Mutating a minibinder against a tRNA-binding domain

The target was the tRNA-binding domain of the phenylalanine-tRNA ligase beta subunit from Prochlorococcus marinus. Its binding site consisted mostly of strands and loops, which offered hydrophobic side chains, exposed backbone groups and several charged residues.

Target sequence: SKNVNGVVLGKVLSVLKHDGSDKLSICQVDIGTSKNLQIICGARNIKPNVYVYVATVGAKLNAVDLTIKRSEIRGVMSEGMICSLQELGLEDSSEGIEIIDEDLALKHELGTPVS

Starting sequence of the 66-residue minibinder: MRPEDMSPDELRRDIGDNIDDIIDVLMEMEAKAGYEISDHTAIYKLAQMGDNPAAMREVRAARRRR

Co-folded model of the target and the binder:
């Protein structure tokens, strides 16, 4: 399927705990555009200054039957998804988001499409 | 107030207030439908459910049956 379009290289700039949930974080993510994205993330391995796969609004993640939309949880807007290998269709399960090796990530510009 | 009488905004608030428990419920529902998803994925599915009142009511109903 053609439905992994809209997944790009990004960098997590900051992580703040979402009030009222042990599982949710509010992340500011740089994808190489003029404005950073705010993205809610539920992965336990989320941390600042890591390189990640970011599914932007409109991305279709067929492996998990998910189309990315702007969304809201507890009053906080989310403008994308930080992906695990499961969501990208590369593994049947995963323990959290995929953190891209820094040396590999630095070979590409932020916002570079992933395939 | 009865669950079927809740507005979409009230449903979103209720799901948000009970997010940790509802994540587990959604994972169980998806597994029955053939999708093994993580709690990470479930969080995004729940976040995007907010414009689908029927789906929100279904998740709440499944929670109450536990």
């Amino acid at each position: 399927s053609k439905n992994v379009n809209g997944v790009v290289l990004g960098k997590v700039l900051s992580v703040l705990k979402h009030d009222g949930s042990d599982k949710l974080s509010i992340c500011q993510v740089d994808i190489g555009t003029s404005k950073n994205l705010q993205i809610i993330c539920g992965a336990r391995n989320i941390k600042p200054n890591v390189y990640v796969y970011v599914a932007t609004v409109g991305a279709k993640l067929n492996a998990v039957d998910l189309t990315i939309k702007r969304s809201e949880i507890r009053g906080v807007m989310s403008e994308g998804m930080i992906c695990s290998l499961q969501e990208l269709g590369l593994e049947d399960s995963s323990e959290g988001i995929e953190i891209i090796d820094e040396d590999l990530a630095l070979k590409h510009e932020l916002g570079t499409p992933v395939s | 107030m009865r669950p079927e009488d809740m507005s979409p905004d009230e449903l979103r608030r209720d799901i948000g207030d009970n997010i940790d428990d509802i994540i587990d419920v959604l994972m169980e529902m998806e597994a029955k439908a053939g999708y093994e998803i993580s709690d990470h994925t479930a969080i995004y599915k729940l976040a995007q459910m907010g414009d689908n009142p029927a789906a929100m009511r279904e998740v709440r109903a499944a929670r109450r049956r536990r």

The binder's first helix lay against the target loop spanning Ser21 to Leu24, while its second helix reached target residues including Gly42, Val64, Lys69 and Met81. Nothing was measured experimentally; all structures and binding effects were computed. Each mutant was made from, and compared with, the best design up to that point, called the working design. Mutations always refer to the binder.

D39A, in the second helix, was predicted to be neutral. Asp39 had formed salt bridges with target Lys23 and Arg44, whereas alanine made no lasting contact. Those charge pairs apparently added little, as often happens when water competes for them. The starting sequence remained the working design.

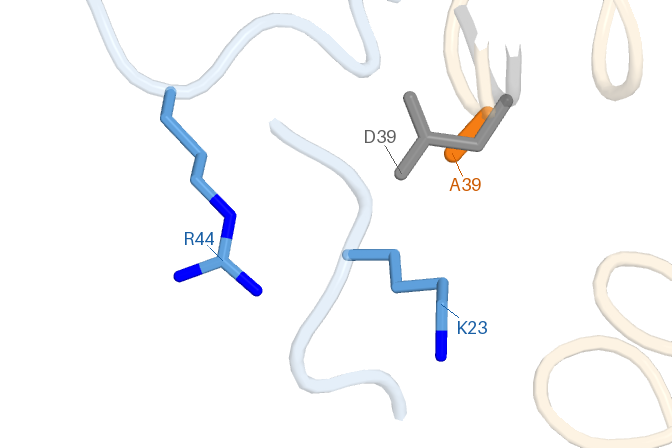
D39A with target Lys23 and Arg44, showing the old side chain in gray, the new one in orange and target residues in blue. These views use one predicted model apiece and draw its polar contacts as dashes; a bond that most other predictions lack is treated as absent in the text.

D17Y/D20K, in the first helix, came out behind in the prediction. Asp17 had only grazed target Arg74, but Asp20 had hydrogen-bonded to target Ser21 and rested against Lys23, close to the like-charged Asp22. The mutant could not be placed reliably on the target, so there were no new contacts to explain the result.

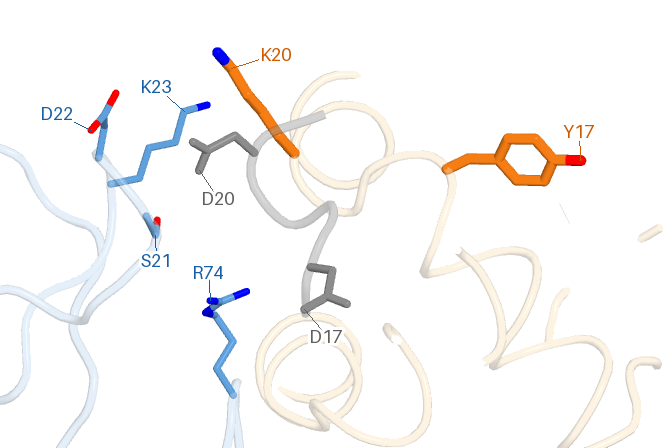
D17Y/D20K laid onto the earlier design's pose, with target Ser21, Asp22, Lys23 and Arg74.

H40N, in the second helix, was expected to enhance affinity greatly. His40 had packed against target Ala43 and Ile97 and hydrogen-bonded to the backbone of Ile82. Asn40 bonded to the backbones of both Gly42 and Ile82, suggesting that its short amide, which can donate and accept hydrogen bonds, matched their spacing. Nearby, binder Ser38 gained a hydrogen bond to target Glu87. This mutant became the working design.

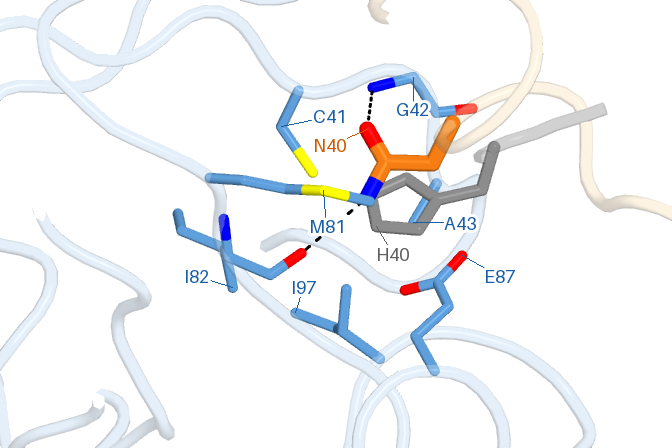
H40N with target residues including Gly42, Ala43, Ile82 and Ile97.

I23V/I43M, spanning the first and second helices, was predicted to be deleterious. Val23 still touched target Lys23, and Met43 added target Ile40 and Cys41 to the isoleucine's partners, Leu24 and Ile73. However, binder Tyr44 lost its packing against target Leu66 and Ile73. The longer methionine may have disturbed its neighbour, although neither mutation was tested alone.

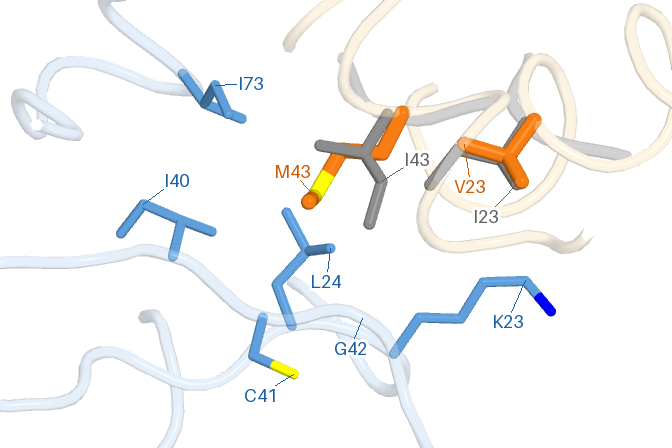
I23V/I43M with target Lys23, Leu24, Ile40, Cys41, Gly42 and Ile73.

Y35L, in the loop between those helices, came out about level in the prediction. Tyr35 had no stable partner, while Leu35 settled against target Val64, as did binder Ile37. Despite these and other gains there was no clear advantage, perhaps because binder Asp20 lost a hydrogen bond to the backbone of target Lys23. The working design was unchanged.

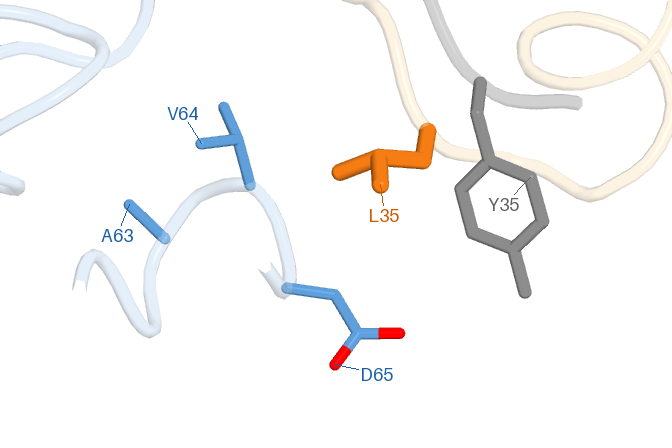
Y35L with target Ala63, Val64 and Asp65.

D39P/Y44T, in the second helix, was predicted to be strongly beneficial. Pro39 gave up the salt bridge to target Lys23 and only brushed Gly42. Tyr44 had made extensive contacts, including hydrogen bonds to target Ile40, Ser78 and Gly80, while Thr44 kept just the packing against Leu66 and Met81. Elsewhere, binder Ile19 reached target Ile73 and binder Asn40 reached target Ala43. Proline often suits the beginning of a helix, and a smaller residue at 44 may have let that helix seat better, but their contributions could not be separated. Both were carried forward.

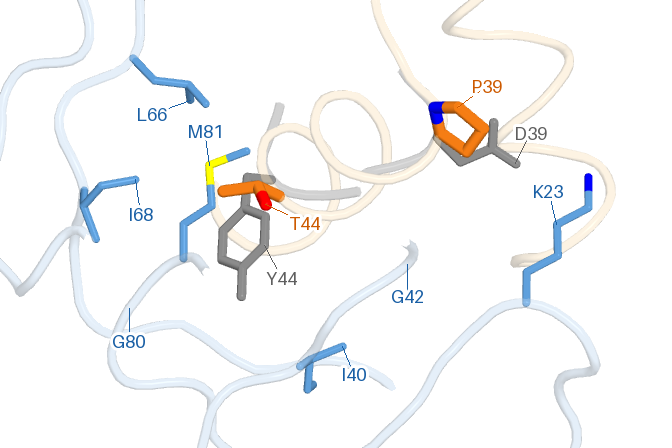
D39P/Y44T with target residues including Lys23, Gly42, Leu66 and Met81.

I23E, in the first helix, was expected to reduce affinity sharply. Ile23 had lain against target Lys23, and glutamate replaced that packing with a salt bridge. Binder Asp20 lost its hold on target Ser21, and binder Ile19 left target Ile73. A lysine has a long hydrocarbon stem as well as a charged tip, and from this position covering the stem seemed more useful.

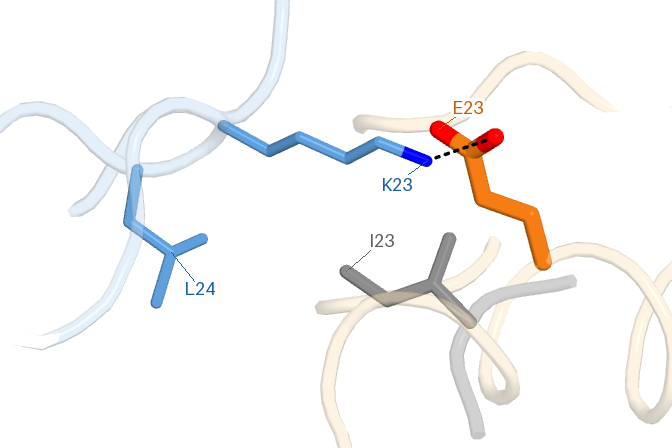
I23E with target Lys23 and Leu24.

I19N/D24E, also in the first helix, came out far behind in the prediction. Ile19 had packed against target Leu24 and Ile73, and binder Asp24 had formed a salt bridge with target Lys23. Neither replacement held a steady contact. Asparagine was probably too polar for that hydrophobic patch, and keeping the negative charge at 24 did not preserve its salt bridge.

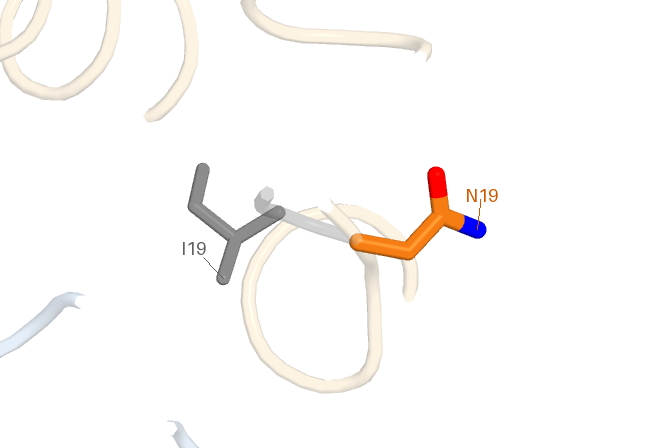
I19N, with the old binder laid onto the new pose and no target residue close enough to draw.

N40Q/Q48N, in the second helix, was predicted to be strongly deleterious. Gln40, one methylene longer than asparagine, touched target Ala43 but lost the backbone bonds to Gly42 and Ile82. The shortened Asn48 still bonded to the backbone of target Thr67, but gave up hydrogen bonding to Lys69 and packing against Ile68. Both positions remained amides, which pointed to side-chain length as the problem.

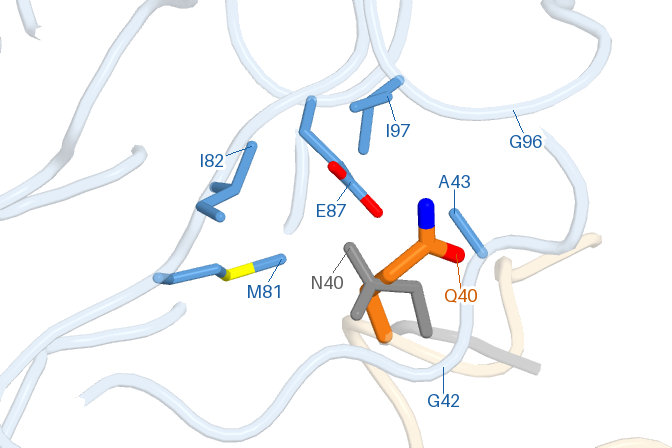
N40Q with target residues including Gly42, Ala43, Met81 and Ile82.

For N40T/T44F, in the same helix, a large reduction in affinity was expected. Thr40 kept the bond to the backbone of target Gly42 but not that to Ile82. Phe44 spread beyond target Leu66 and Met81 to Ser71, Ser78 and Gly80, much as tyrosine had. The extra surface did not rescue the pair, and the lost bond, the bulky ring or both may have been responsible.

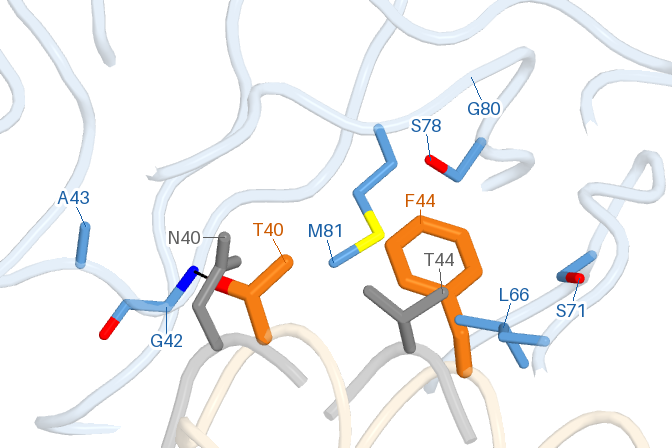
N40T/T44F with target residues including Gly42, Leu66, Ser78 and Met81.

T41E/K45F, further along the second helix, fell far behind in the prediction. Thr41 had touched target Val64 and hydrogen-bonded to Glu87, whereas Glu41 placed a negative charge beside that same carboxylate, probably causing repulsion. Lys45 had bonded to the backbone of target Val64 and leaned on Leu66. Phenylalanine, whose side chain cannot make that bond, scarcely reached Leu66.

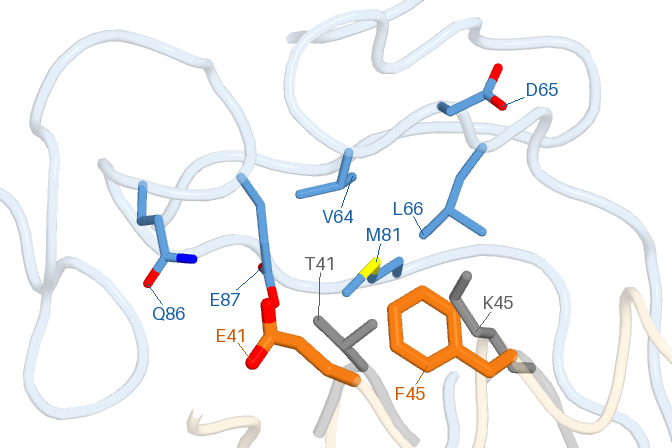
T41E/K45F with target residues including Val64, Leu66 and Glu87.

N40M/K45L, another second-helix pair, was expected to reduce affinity greatly. Met40 lay against target Ala43, Met81, Ser84, Gly96 and Ile97 but lacked asparagine's bonds to the backbone. Leu45 retained contact with target Leu66 while losing the bond to Val64. Taken together, hydrophobic packing appeared to be a poor substitute for these polar contacts.

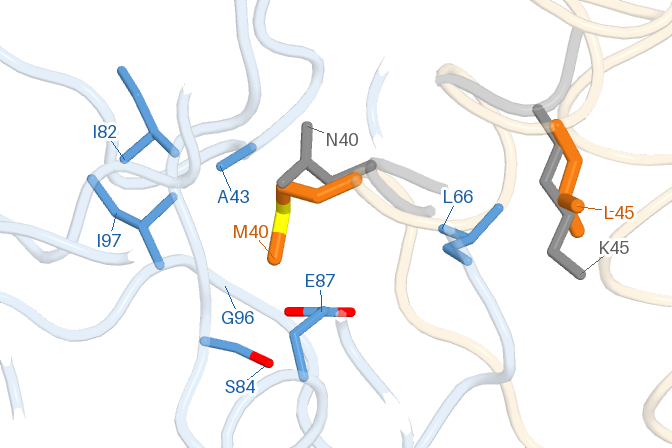
N40M/K45L with target residues including Ala43, Leu66, Ser84 and Ile97.

Q48S, late in the second helix, was predicted to be highly deleterious. Gln48 had hydrogen-bonded to the backbones of target Thr67 and Lys69 and packed against Ile68 and Lys69. Serine kept only the bond from its own backbone to Lys69, and binder Ala47 lost touch with target Ile73. This single mutation suggested that glutamine's reach mattered in its own right.

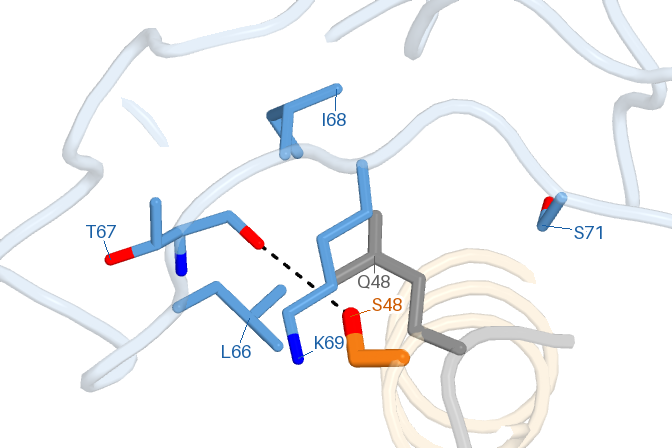
Q48S with target Leu66, Thr67, Ile68, Lys69 and Ser71.

N40M/I43L, on adjacent turns of that helix, came out behind in the prediction. Met40 again exchanged the bonds to target Gly42 and Ile82 for packing. Leu43 kept target Leu24, left Gly42 and picked up Ile40, Cys41 and Ile73. The setback was smaller than with N40M/K45L, possibly because Leu43 compensated in part or because replacing binder Lys45 had carried its own cost.

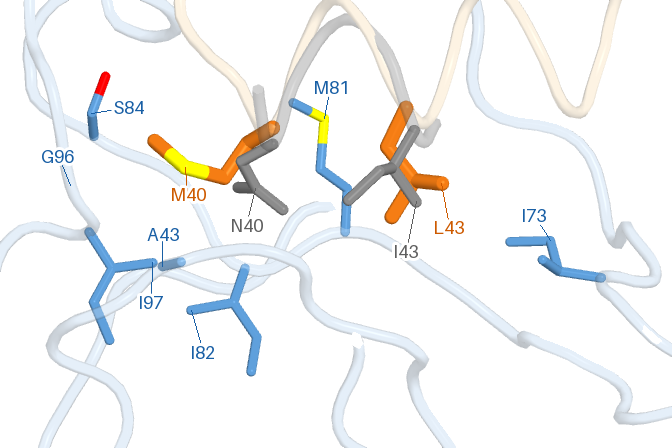
N40M/I43L with target residues including Ala43, Ile73, Ile82 and Ile97.

D20Q, in the first helix, was expected to reduce affinity. Glutamine removed the like-charge pairing with target Asp22 and hydrogen-bonded to that side chain instead. However, it lost aspartate's hydrogen bond and packing with target Ser21, along with the bond from its own backbone to Lys23. Aspartate's fit to this loop seemed to outweigh any repulsion.

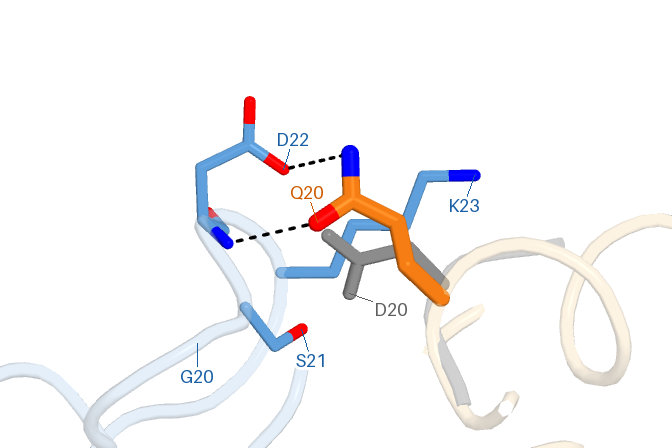
D20Q with target Gly20, Ser21, Asp22 and Lys23.

Y35L/R60I, combining the loop mutation with one in the third helix, came out ahead in the prediction. Unlike tyrosine, Leu35 packed against target Val64 and Asp65, and binder Ile37 joined it on Val64. Neither arginine nor isoleucine at 60 made a steady target contact. Because Y35L alone had been neutral in an earlier background, the gain could have come from Ile60, the changed surroundings or the combination; the contacts did not settle this. Both mutations entered the working design.

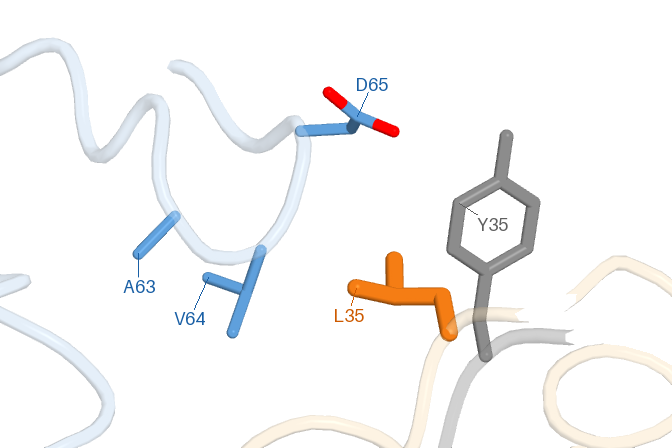
Y35L with target Ala63, Val64 and Asp65.

N40Q, now on its own, was predicted to be deleterious. Gln40 rested against target Ala43 and Ile97 without bonding to the backbones of Gly42 and Ile82, and binder Ile37 slipped off target Val64. With no accompanying mutation, this supported the inference that the site preferred an amide of asparagine's length.

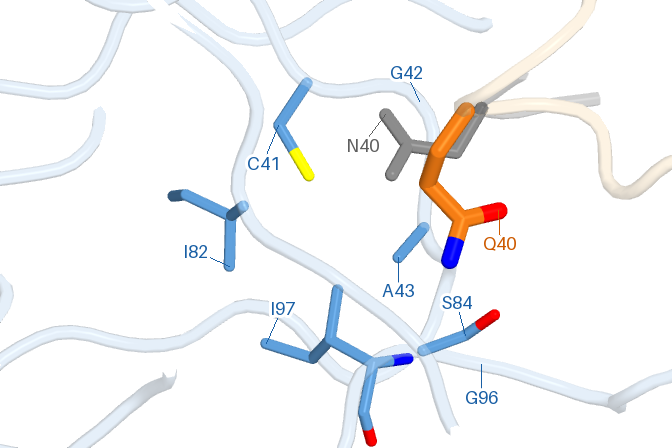
N40Q with target residues including Gly42, Ala43, Ile82 and Ile97.

The best design overall carried Y35L/D39P/H40N/Y44T/R60I. It came out far ahead of the start in the prediction, and its interface was modelled with confidence.

Final sequence: MRPEDMSPDELRRDIGDNIDDIIDVLMEMEAKAGLEISPNTAITKLAQMGDNPAAMREVIAARRRR

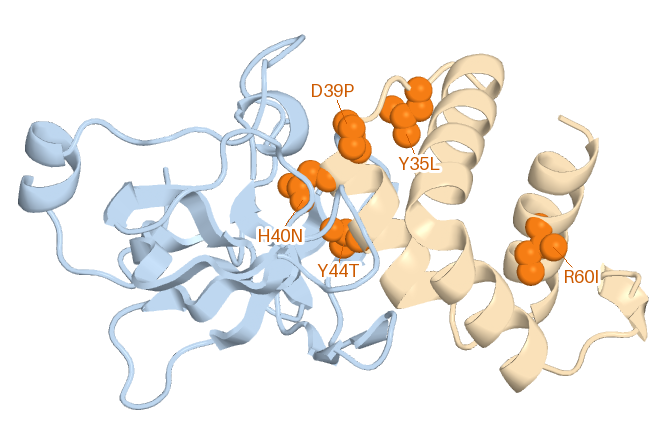
The whole final complex, with the target in pale blue, the binder in pale orange and side chains that differ from the start as orange spheres.

Against this target, the predictions favored a second helix whose polar side chains were the length needed to meet exposed backbone. The clearest cases were binder Asn40, facing target Gly42 and Ile82, and binder Gln48, facing target Thr67 and Lys69. Paired mutations gave less direct support to proline at 39, a compact threonine at 44 against target Leu66 and Met81, a threonine at 41 bonding to target Glu87, and a lysine at 45 reaching the backbone of target Val64.

Around that helix, the favored design kept short acidic side chains at binder positions 20 and 24, beside target Ser21 and Lys23. Its isoleucines at 19, 23 and 43 covered target Lys23, Leu24 and Ile73, and its Leu35, which helped when paired with Ile60, covered target Val64. The predictions argued against replacing Asn40 or Asp20, shortening Gln48 or putting glutamate at 23, and, from pairs only, against a polar residue at 19, an acid at 41 or an aromatic ring at 44. Extra packing or a new salt bridge was no guarantee of a better prediction when established contacts were lost in exchange.